Designing a nanobody against a bacterial globin domain

The target is a globin family domain-containing protein from a Rhodospirillaceae bacterium.

Target sequence: METPDIEFQDEANTLNFQSASDKFYNVLQNDLPEFTQLFTNPEKQHMMFYAALRSIDGLKDNKTKLAVYLRSIGVKHKMLGLTHYHMEIGRNAFEQAIFAGGKDLTHDQRQFYIDSFSQIEKNMGF

Starting nanobody sequence: QVQLQESGGGLVQAGGSLRLSCAASGGISSINEMAWFRQAPGKAREFAAGIEVSSGYTDYEDSVKGRFTISRDNAKNTMYLQMNSLKPEDTAVYYCAAIRFDFGSIRGFPNVDIYWGKGTQVTVSS

The predicted pose of the binder on its target:
């Protein structure tokens, strides 16, 4: 039997990606219902957000790859015509999503995802 | 396997200009973005400018915006960085990068592949 390693436990908890994705989509539909006009398939929207959260999490230990990934998200959002207004509403939805999916995380652990969103906004020039 | 070759570096007086080139070969059909990173003495390698291959959309770090222009010749698979109004703080090794995003299926882990050139020195004298 392997002995437990106590020190990795404060990084053992992960974001509940499904809960975060469900919350994000629900808030966004209420606060910016015209978002559905940008996407033809609600299931695809949900899957893309889920995949983005997993990607941010999977890259969190590689600053260069994470920065490159976050920049690519910003580029795609600009190409879709998302404005500062859209991103402000999206930020509010994202923050609620991270709280809903991150109830077992520390404040600093949740802040990592919030900072990643802020970096996307900064890459878009907001 | 992607291979990148930079050229065009050198010594220039403050206020001067240089044009960097990066020729790409081998396995380049899957490359999503090309970029220039730079590394000043004692500092981390940092993004300077990028171009999305399929759309031509460009992006710049704030410190170079308005002074640097990235472009790409698709027929030659060559990326350029025109650097104008150079300052001593632009002194760095400039690395060409080719970037592939592999976001896989919803069950796969995301991957960002970055292929680096060997770098070219740019030195801006006061």
């Amino acid at each position: 039997m392997e002995t437990p390693d106590i020190e990795f436990q404060d990084e053992a908890n992960t974001l509940n990606f499904q809960s975060a994705s469900d919350k994000f989509y629900n808030v966004l539909q209420n606060d910016l219902p015209e978002f559905t006009q940008l996407f033809t398939n609600p299931e695809k929207q949900h899957m893309m957000f889920y995949a983005a959260l997993r990607s941010i999490d999977g890259l969190k230990d590689n600053k260069t790859k994470l920065a490159v990934y976050l920049r690519s998200i910003g580029v795609k959002h600009k190409m879709l015509g998302l404005t500062h207004y859209h991103m402000e509403i999206g930020r509010n939805a994202f923050e609620q999503a991270i709280f809903a999916g991150g109830k077992d995380l520390t404040h600093d652990q949740r802040q990592f995802y919030i900072d990643s969103f802020s970096q996307i906004e900064k890459n878009m020039g907001f | 396997q992607v291979q990148l070759q930079e050229s065009g570096g050198g010594l220039v007086q403050a206020g001067g200009s240089l044009r960097l080139s990066c020729a790409a070969s081998g396995g380049i059909s899957s490359i999503n973005e090309m970029a220039w990173f730079r590394q000043a003495p004692g500092k981390a390698r940092e993004f300077a400018a990028g171009i999305e291959v399929s759309s031509g959309y460009t992006d710049y770090e704030d410190s170079v915006k308005g002074r640097f222009t990235i472009s790409r010749d698709n027929a030659k698979n060559t990326m350029y960085l025109q650097m104008n109004s150079l300052k001593p703080e632009d002194t760095a090794v400039y690395y060409c990068a080719a970037i592939r995003f592999d976001f896989g299926s919803i069950r796969g882990f995301p991957n960002v592949d970055i292929y680096w050139g060997k770098g070219t020195q740019v030195t801006v004298s006061s």

The site is a helical surface where hydrophobic target residues such as L59, V68 and V75 lie among the basic R54, K65 and R71. The nanobody approaches mainly with its CDR2 and CDR3 loops. All structures here are computed, so every effect on binding is a prediction rather than a measurement. Numbering is sequential along each chain, not an antibody scheme. Mutations are always in the nanobody, and each variant is built on and compared with the current lead.

Q: Nanobody E52 and S55 graze target M79, and G108 makes a backbone hydrogen bond to target R54. What follows from E to Y at position 52, S to T at 55 and G to Q at 108?

A: The variant ranks lower and is dropped. Y52 packs against target V75 and T55 against M79, but the R54 bond disappears, perhaps outweighing those gains.

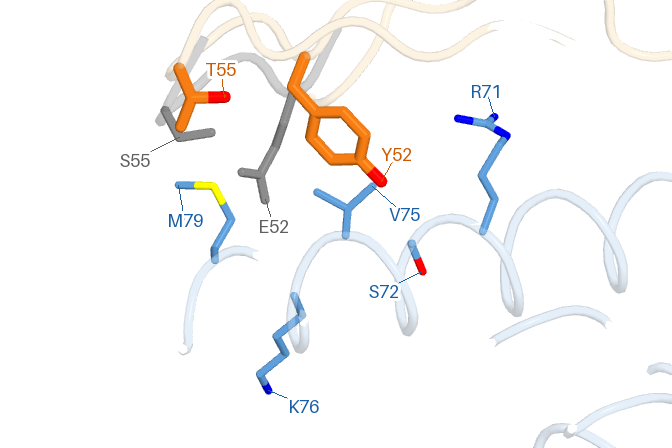
E to Y at 52 and S to T at 55 near target V75 and M79, with old side chains gray, new ones orange and target residues blue. In every panel, a dashed line is a polar contact in that particular model; the text follows the consensus of the predictions, so the two can differ.

Q: In CDR3, I99 touches target V68, and F101 touches V68, Y69 and S72. What about I to F at position 99 and F to L at 101, with S to M at 55 near target M79?

A: The calculation strongly disfavors them. F99 adds target T64, L101 keeps the same partners, and M55 meets M79. These contacts do not explain the drop.

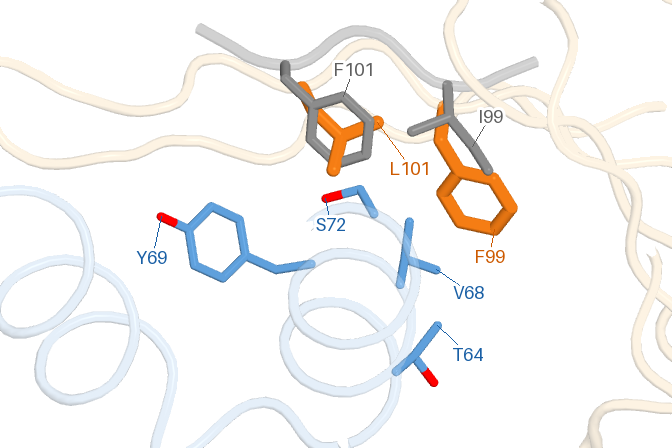
F to L at 101 and I to F at 99 beside target T64, V68 and Y69.

Q: P110 rests on target S55, E52 skims target V75, and I28 has no stable contact. How do P to T at position 110, E to Y at 52 and I to L at 28 fare?

A: The predicted effect is positive, and this becomes the current lead. T110 hydrogen-bonds to target S55 and packs against Y69, while Y52 covers V75. Unlike proline, threonine offers a backbone NH and a hydroxyl, a plausible advantage beside a serine, though no mutation is isolated.

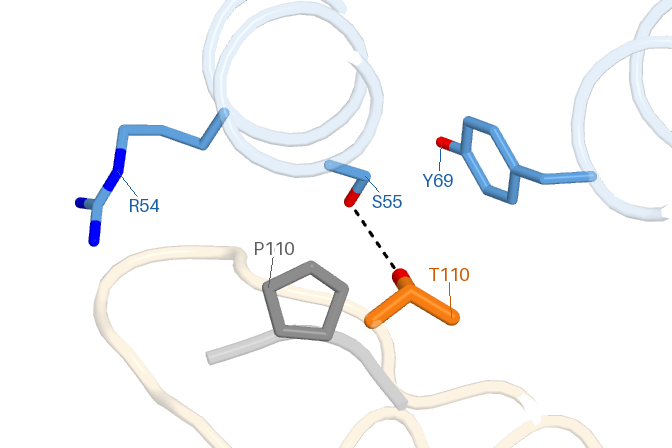
P to T at 110 beside target R54, S55 and Y69.

Q: F101 lies against target V68 and S72, G108 bonds to target S55, and F109 covers target R54 and S55. What do F to P at position 101, G to R at 108 and F to H at 109 do?

A: This variant ranks far lower. All three new residues only brush the target, and T110 loses its backbone bond and Y69 contact. Proline may distort the loop, and arginine may be unwelcome near target R54.

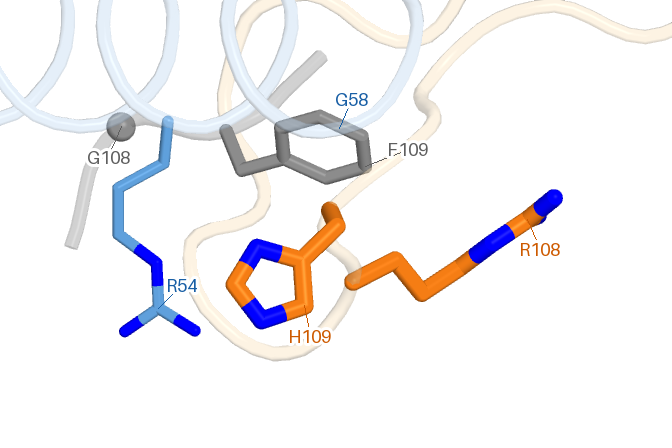
G to R at 108 and F to H at 109 near target R54 and G58, with the old nanobody overlaid on the new pose.

Q: E33 in CDR1 forms a salt bridge with target R71, S105 has no lasting contact, and F109 touches target R54 and S55. Consider E to I at position 33, S to P at 105 and F to Q at 109.

A: The set is predicted to be beneficial and becomes the current lead. Q109 keeps both contacts, and nanobody Y60 gains a backbone bond to target R71 as the E33 bridge goes. Glutamine may suit this polar patch, or P105 may steady the loop.

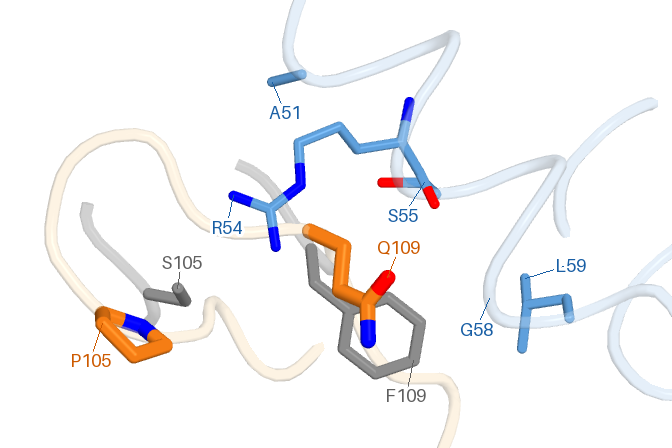
F to Q at 109 and S to P at 105, with target A51, R54 and S55.

Q: N32 and T58 make no steady contact, and G108 grazes target A51 and R54. What comes of N to D at position 32, T to L at 58 and G to Q at 108?

A: The change is predicted to be about neutral, so the current lead stays. Q108 still only grazes those residues and the others remain uninvolved, consistent with a little-changed interface.

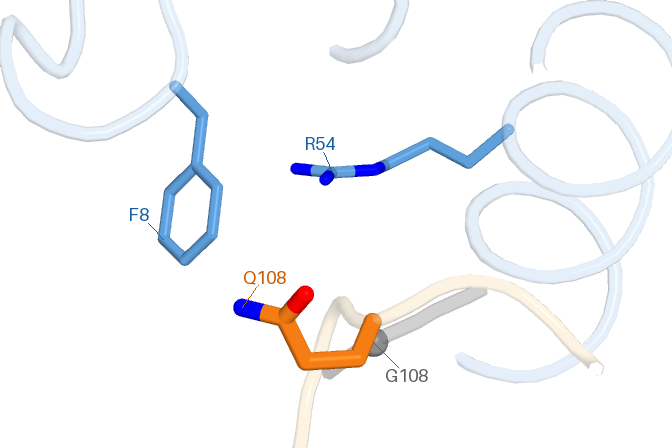
G to Q at 108 near target F8 and R54.

Q: S55 brushes target M79, F101 contacts target V68, Y69 and S72, G104 lacks a steady partner, and G108 skims target A51 and R54. What about S to T at position 55, F to L at 101, G to D at 104 and G to Q at 108?

A: The calculation favors this variant, which becomes the current lead. T55 packs against target M79 and Q108 against Y50. L101 barely reaches the target, but F103 gains target A51 and V112 gains V68, suggesting that CDR3 settles differently. Three of these mutations appeared in losing variants, so context seems to matter.

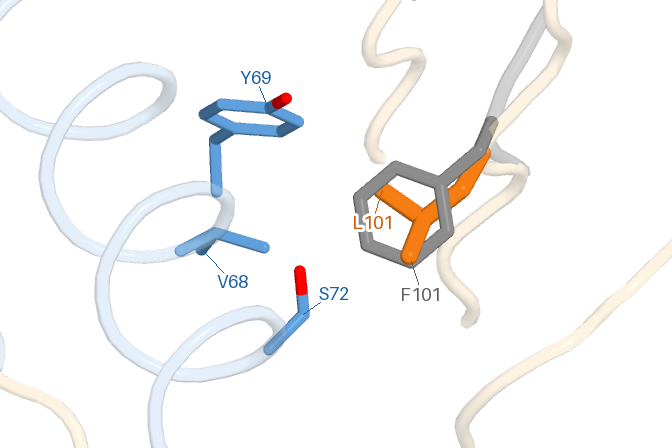
F to L at 101 beside target V68, Y69 and S72.

Q: L101 grazes target V68 and S72, F103 touches target A51, and R107 bonds through its backbone to target R54. How do L to V at position 101, F to V at 103 and R to Y at 107 compare?

A: They are expected to hurt. Y107 preserves the backbone bond, but V103 loses its contact, possibly because valine is too short.

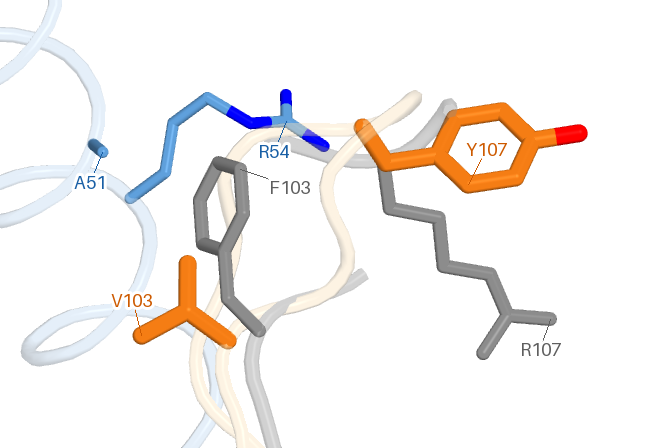
R to Y at 107 and F to V at 103 near target A51 and R54.

Q: R107 and Q109 engage target R54, and Q108 touches target Y50. What happens with R to E at position 107, Q to G at 108 and Q to L at 109?

A: The predicted effect is negative. The nanobody shifts, and L109 reaches target S55, L59 and Y69. The R54 bond, the Y50 contact and T110's hold on target S55 and Y69 are lost, which probably costs more.

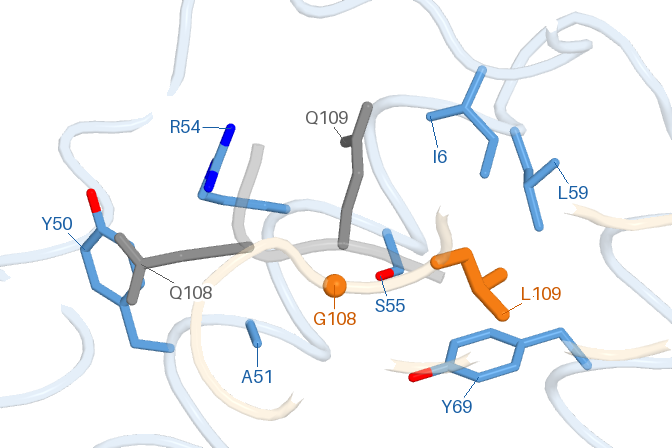
Q to L at 109 and Q to G at 108 among target Y50, R54, S55 and L59.

Q: I99 touches target V68, R107 bonds to target R54, and V112 contacts target L59, K65 and V68. Consider I to V at position 99, R to Y at 107 and V to D at 112.

A: The variant ranks much lower, with no reliable binding arrangement modeled. A charge against hydrophobic target L59 and V68 is one possible cause.

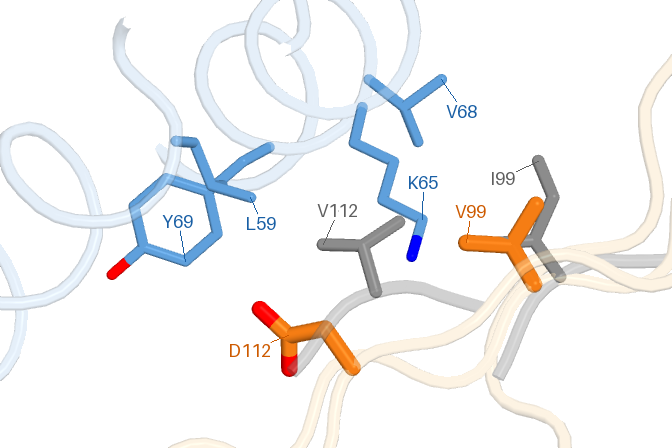
V to D at 112 and I to V at 99 near target L59, K65 and V68.

Q: Y52, T55, F103 and I114 pack against target V75, M79, A51 and K65, respectively. What follows from Y to R at position 52, T to N at 55, F to Q at 103 and I to N at 114?

A: These are predicted to be highly deleterious, and the nanobody's placement becomes uncertain. Making all four residues more polar probably sacrifices hydrophobic packing.

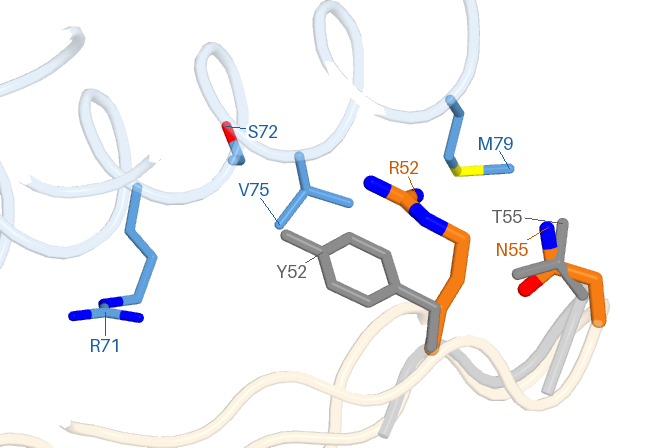
Y to R at 52 and T to N at 55, overlaid on the earlier pose near target V75 and M79.

Q: Y52 covers target V75, L101 brushes target V68 and S72, and F103 meets target A51. What about Y to L at position 52, L to R at 101 and F to A at 103?

A: The predicted effect is strongly negative. The nanobody moves, and none of the three keeps a stable contact. Losing both rings may remove support from both loops.

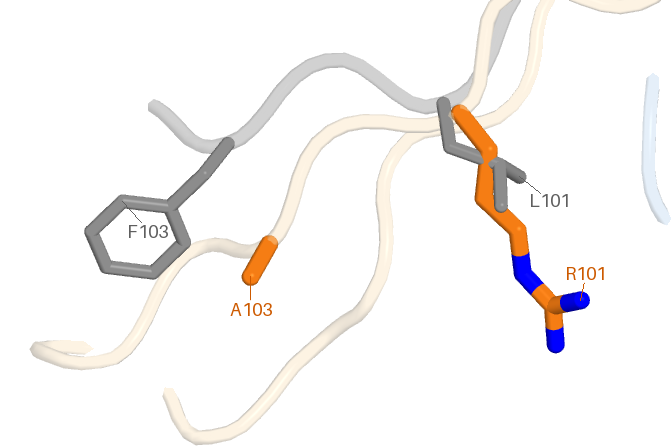
L to R at 101 and F to A at 103, with the old nanobody overlaid on the new pose and no target residue close enough to draw.

Q: Y57 touches target V75 and M79, D59 pairs with target R71, T110 holds target S55 and Y69, and V112 meets target L59, K65 and V68. How do Y to L at position 57, D to Q at 59, T to S at 110 and V to E at 112 fare?

A: The calculation heavily disfavors them and yields no trustworthy complex. Removing the salt bridge's acid while charging position 112 may undermine both loops.

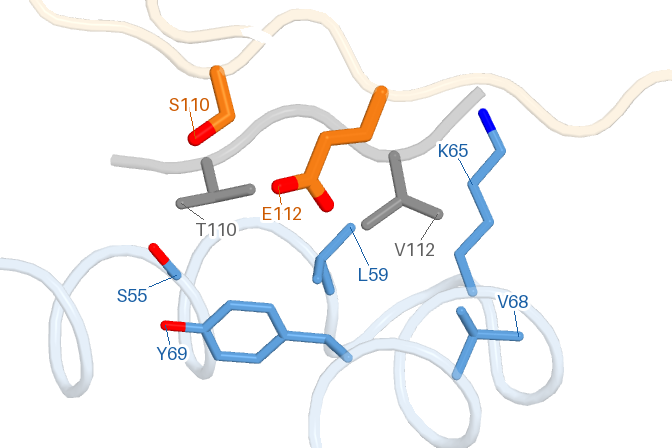
V to E at 112 and T to S at 110, overlaid on the earlier pose near target S55, L59 and K65.

Q: Y52 rests on target V75, and I99 and, faintly, L101 touch target V68. What do Y to F at position 52, I to R at 99 and L to T at 101 do?

A: They are expected to hurt badly, and no convincing pose emerges. Arginine beside target V68 seems a likelier problem than the lost hydroxyl at 52, but the effects cannot be separated.

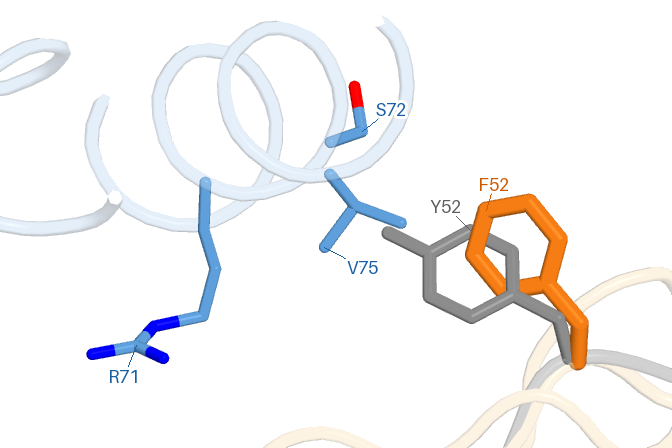
Y to F at 52, overlaid on the earlier pose near target R71, S72 and V75.

Q: Y57 covers target V75 and M79, V112 contacts target L59, K65 and V68, and I114 touches target K65. Consider Y to Q at position 57, V to D at 112 and I to W at 114.

A: This variant ranks far lower. D112 gains a salt bridge with target K65, and W114 spreads over T64, K65 and V68. However, I99 and position 112 lose target V68, and the R54 backbone bond and Y50 contact vanish. The new contacts apparently cannot compensate.

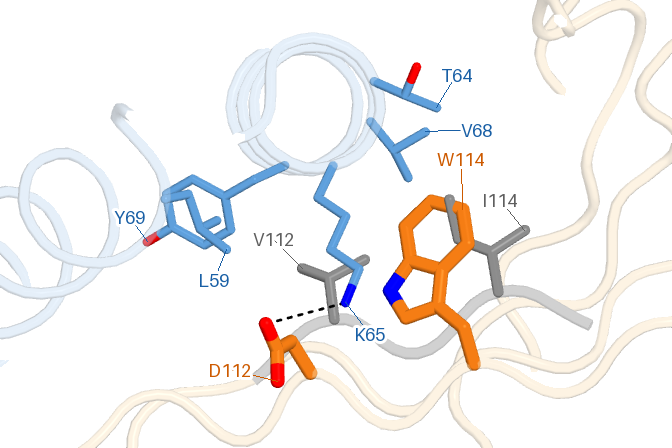
V to D at 112 and I to W at 114 beside target T64, K65 and V68.

Q: Y52 touches target V75, I99 touches target V68, and D113 skims target K65. What comes of Y to D at position 52, I to L at 99 and D to G at 113?

A: The set is predicted to be deleterious. L99 keeps its contact, but D52 and G113 have none. A short acid is probably a poor partner for target V75.

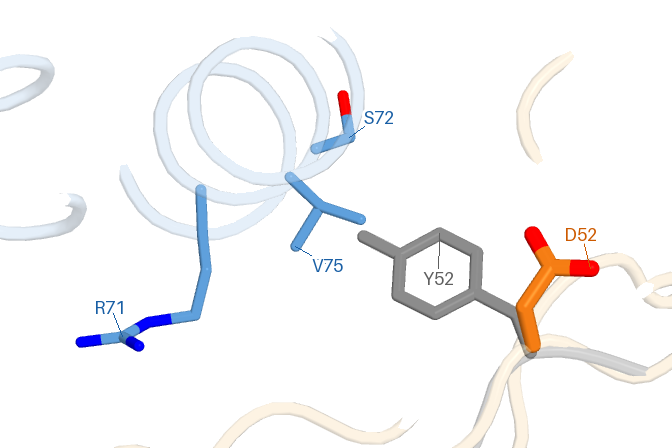
Y to D at 52 near target R71, S72 and V75.

The best design is the lead from the seventh variant. It ranks far higher than the start and has a confidently modeled interface.

Final sequence: QVQLQESGGGLVQAGGSLRLSCAASGGLSSINIMAWFRQAPGKAREFAAGIYVSTGYTDYEDSVKGRFTISRDNAKNTMYLQMNSLKPEDTAVYYCAAIRLDFDPIRQQTNVDIYWGKGTQVTVSS

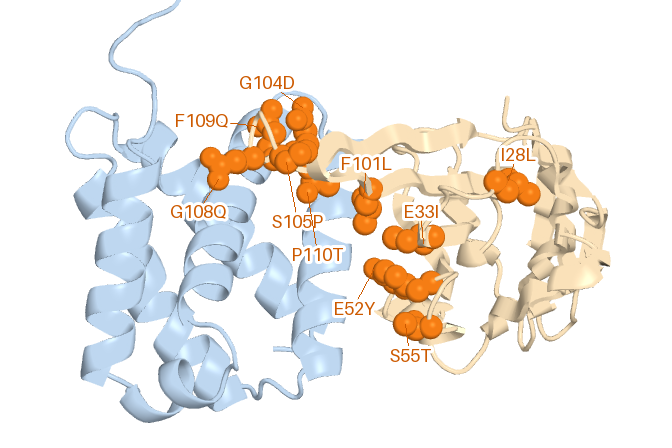
The final complex, with the target pale blue, the nanobody pale orange and side chains that differ from the start as orange spheres.

Because mutations always came in groups, individual preferences remain inferences. In CDR2, the predictions favor tyrosines at 52 and 57 over target V75, threonine at 55 against M79, and the acidic D59 opposite R71. In CDR3, they favor the branched hydrophobic I99, V112 and I114 around target L59, K65 and V68, and the aromatic F103 at A51. Polar Q108, Q109 and T110 suit target Y50, R54 and S55, supported by backbone hydrogen bonds from 107, 110 and 112. Framework F37, F47 and W116 add packing against target V68, R71 and T64, respectively.

The predictions argue against an acid at 112, even one that pairs with target K65, and against replacing Y52, I99 or F103. Extra contacts alone are not expected to help when they displace the existing packing and backbone bonds.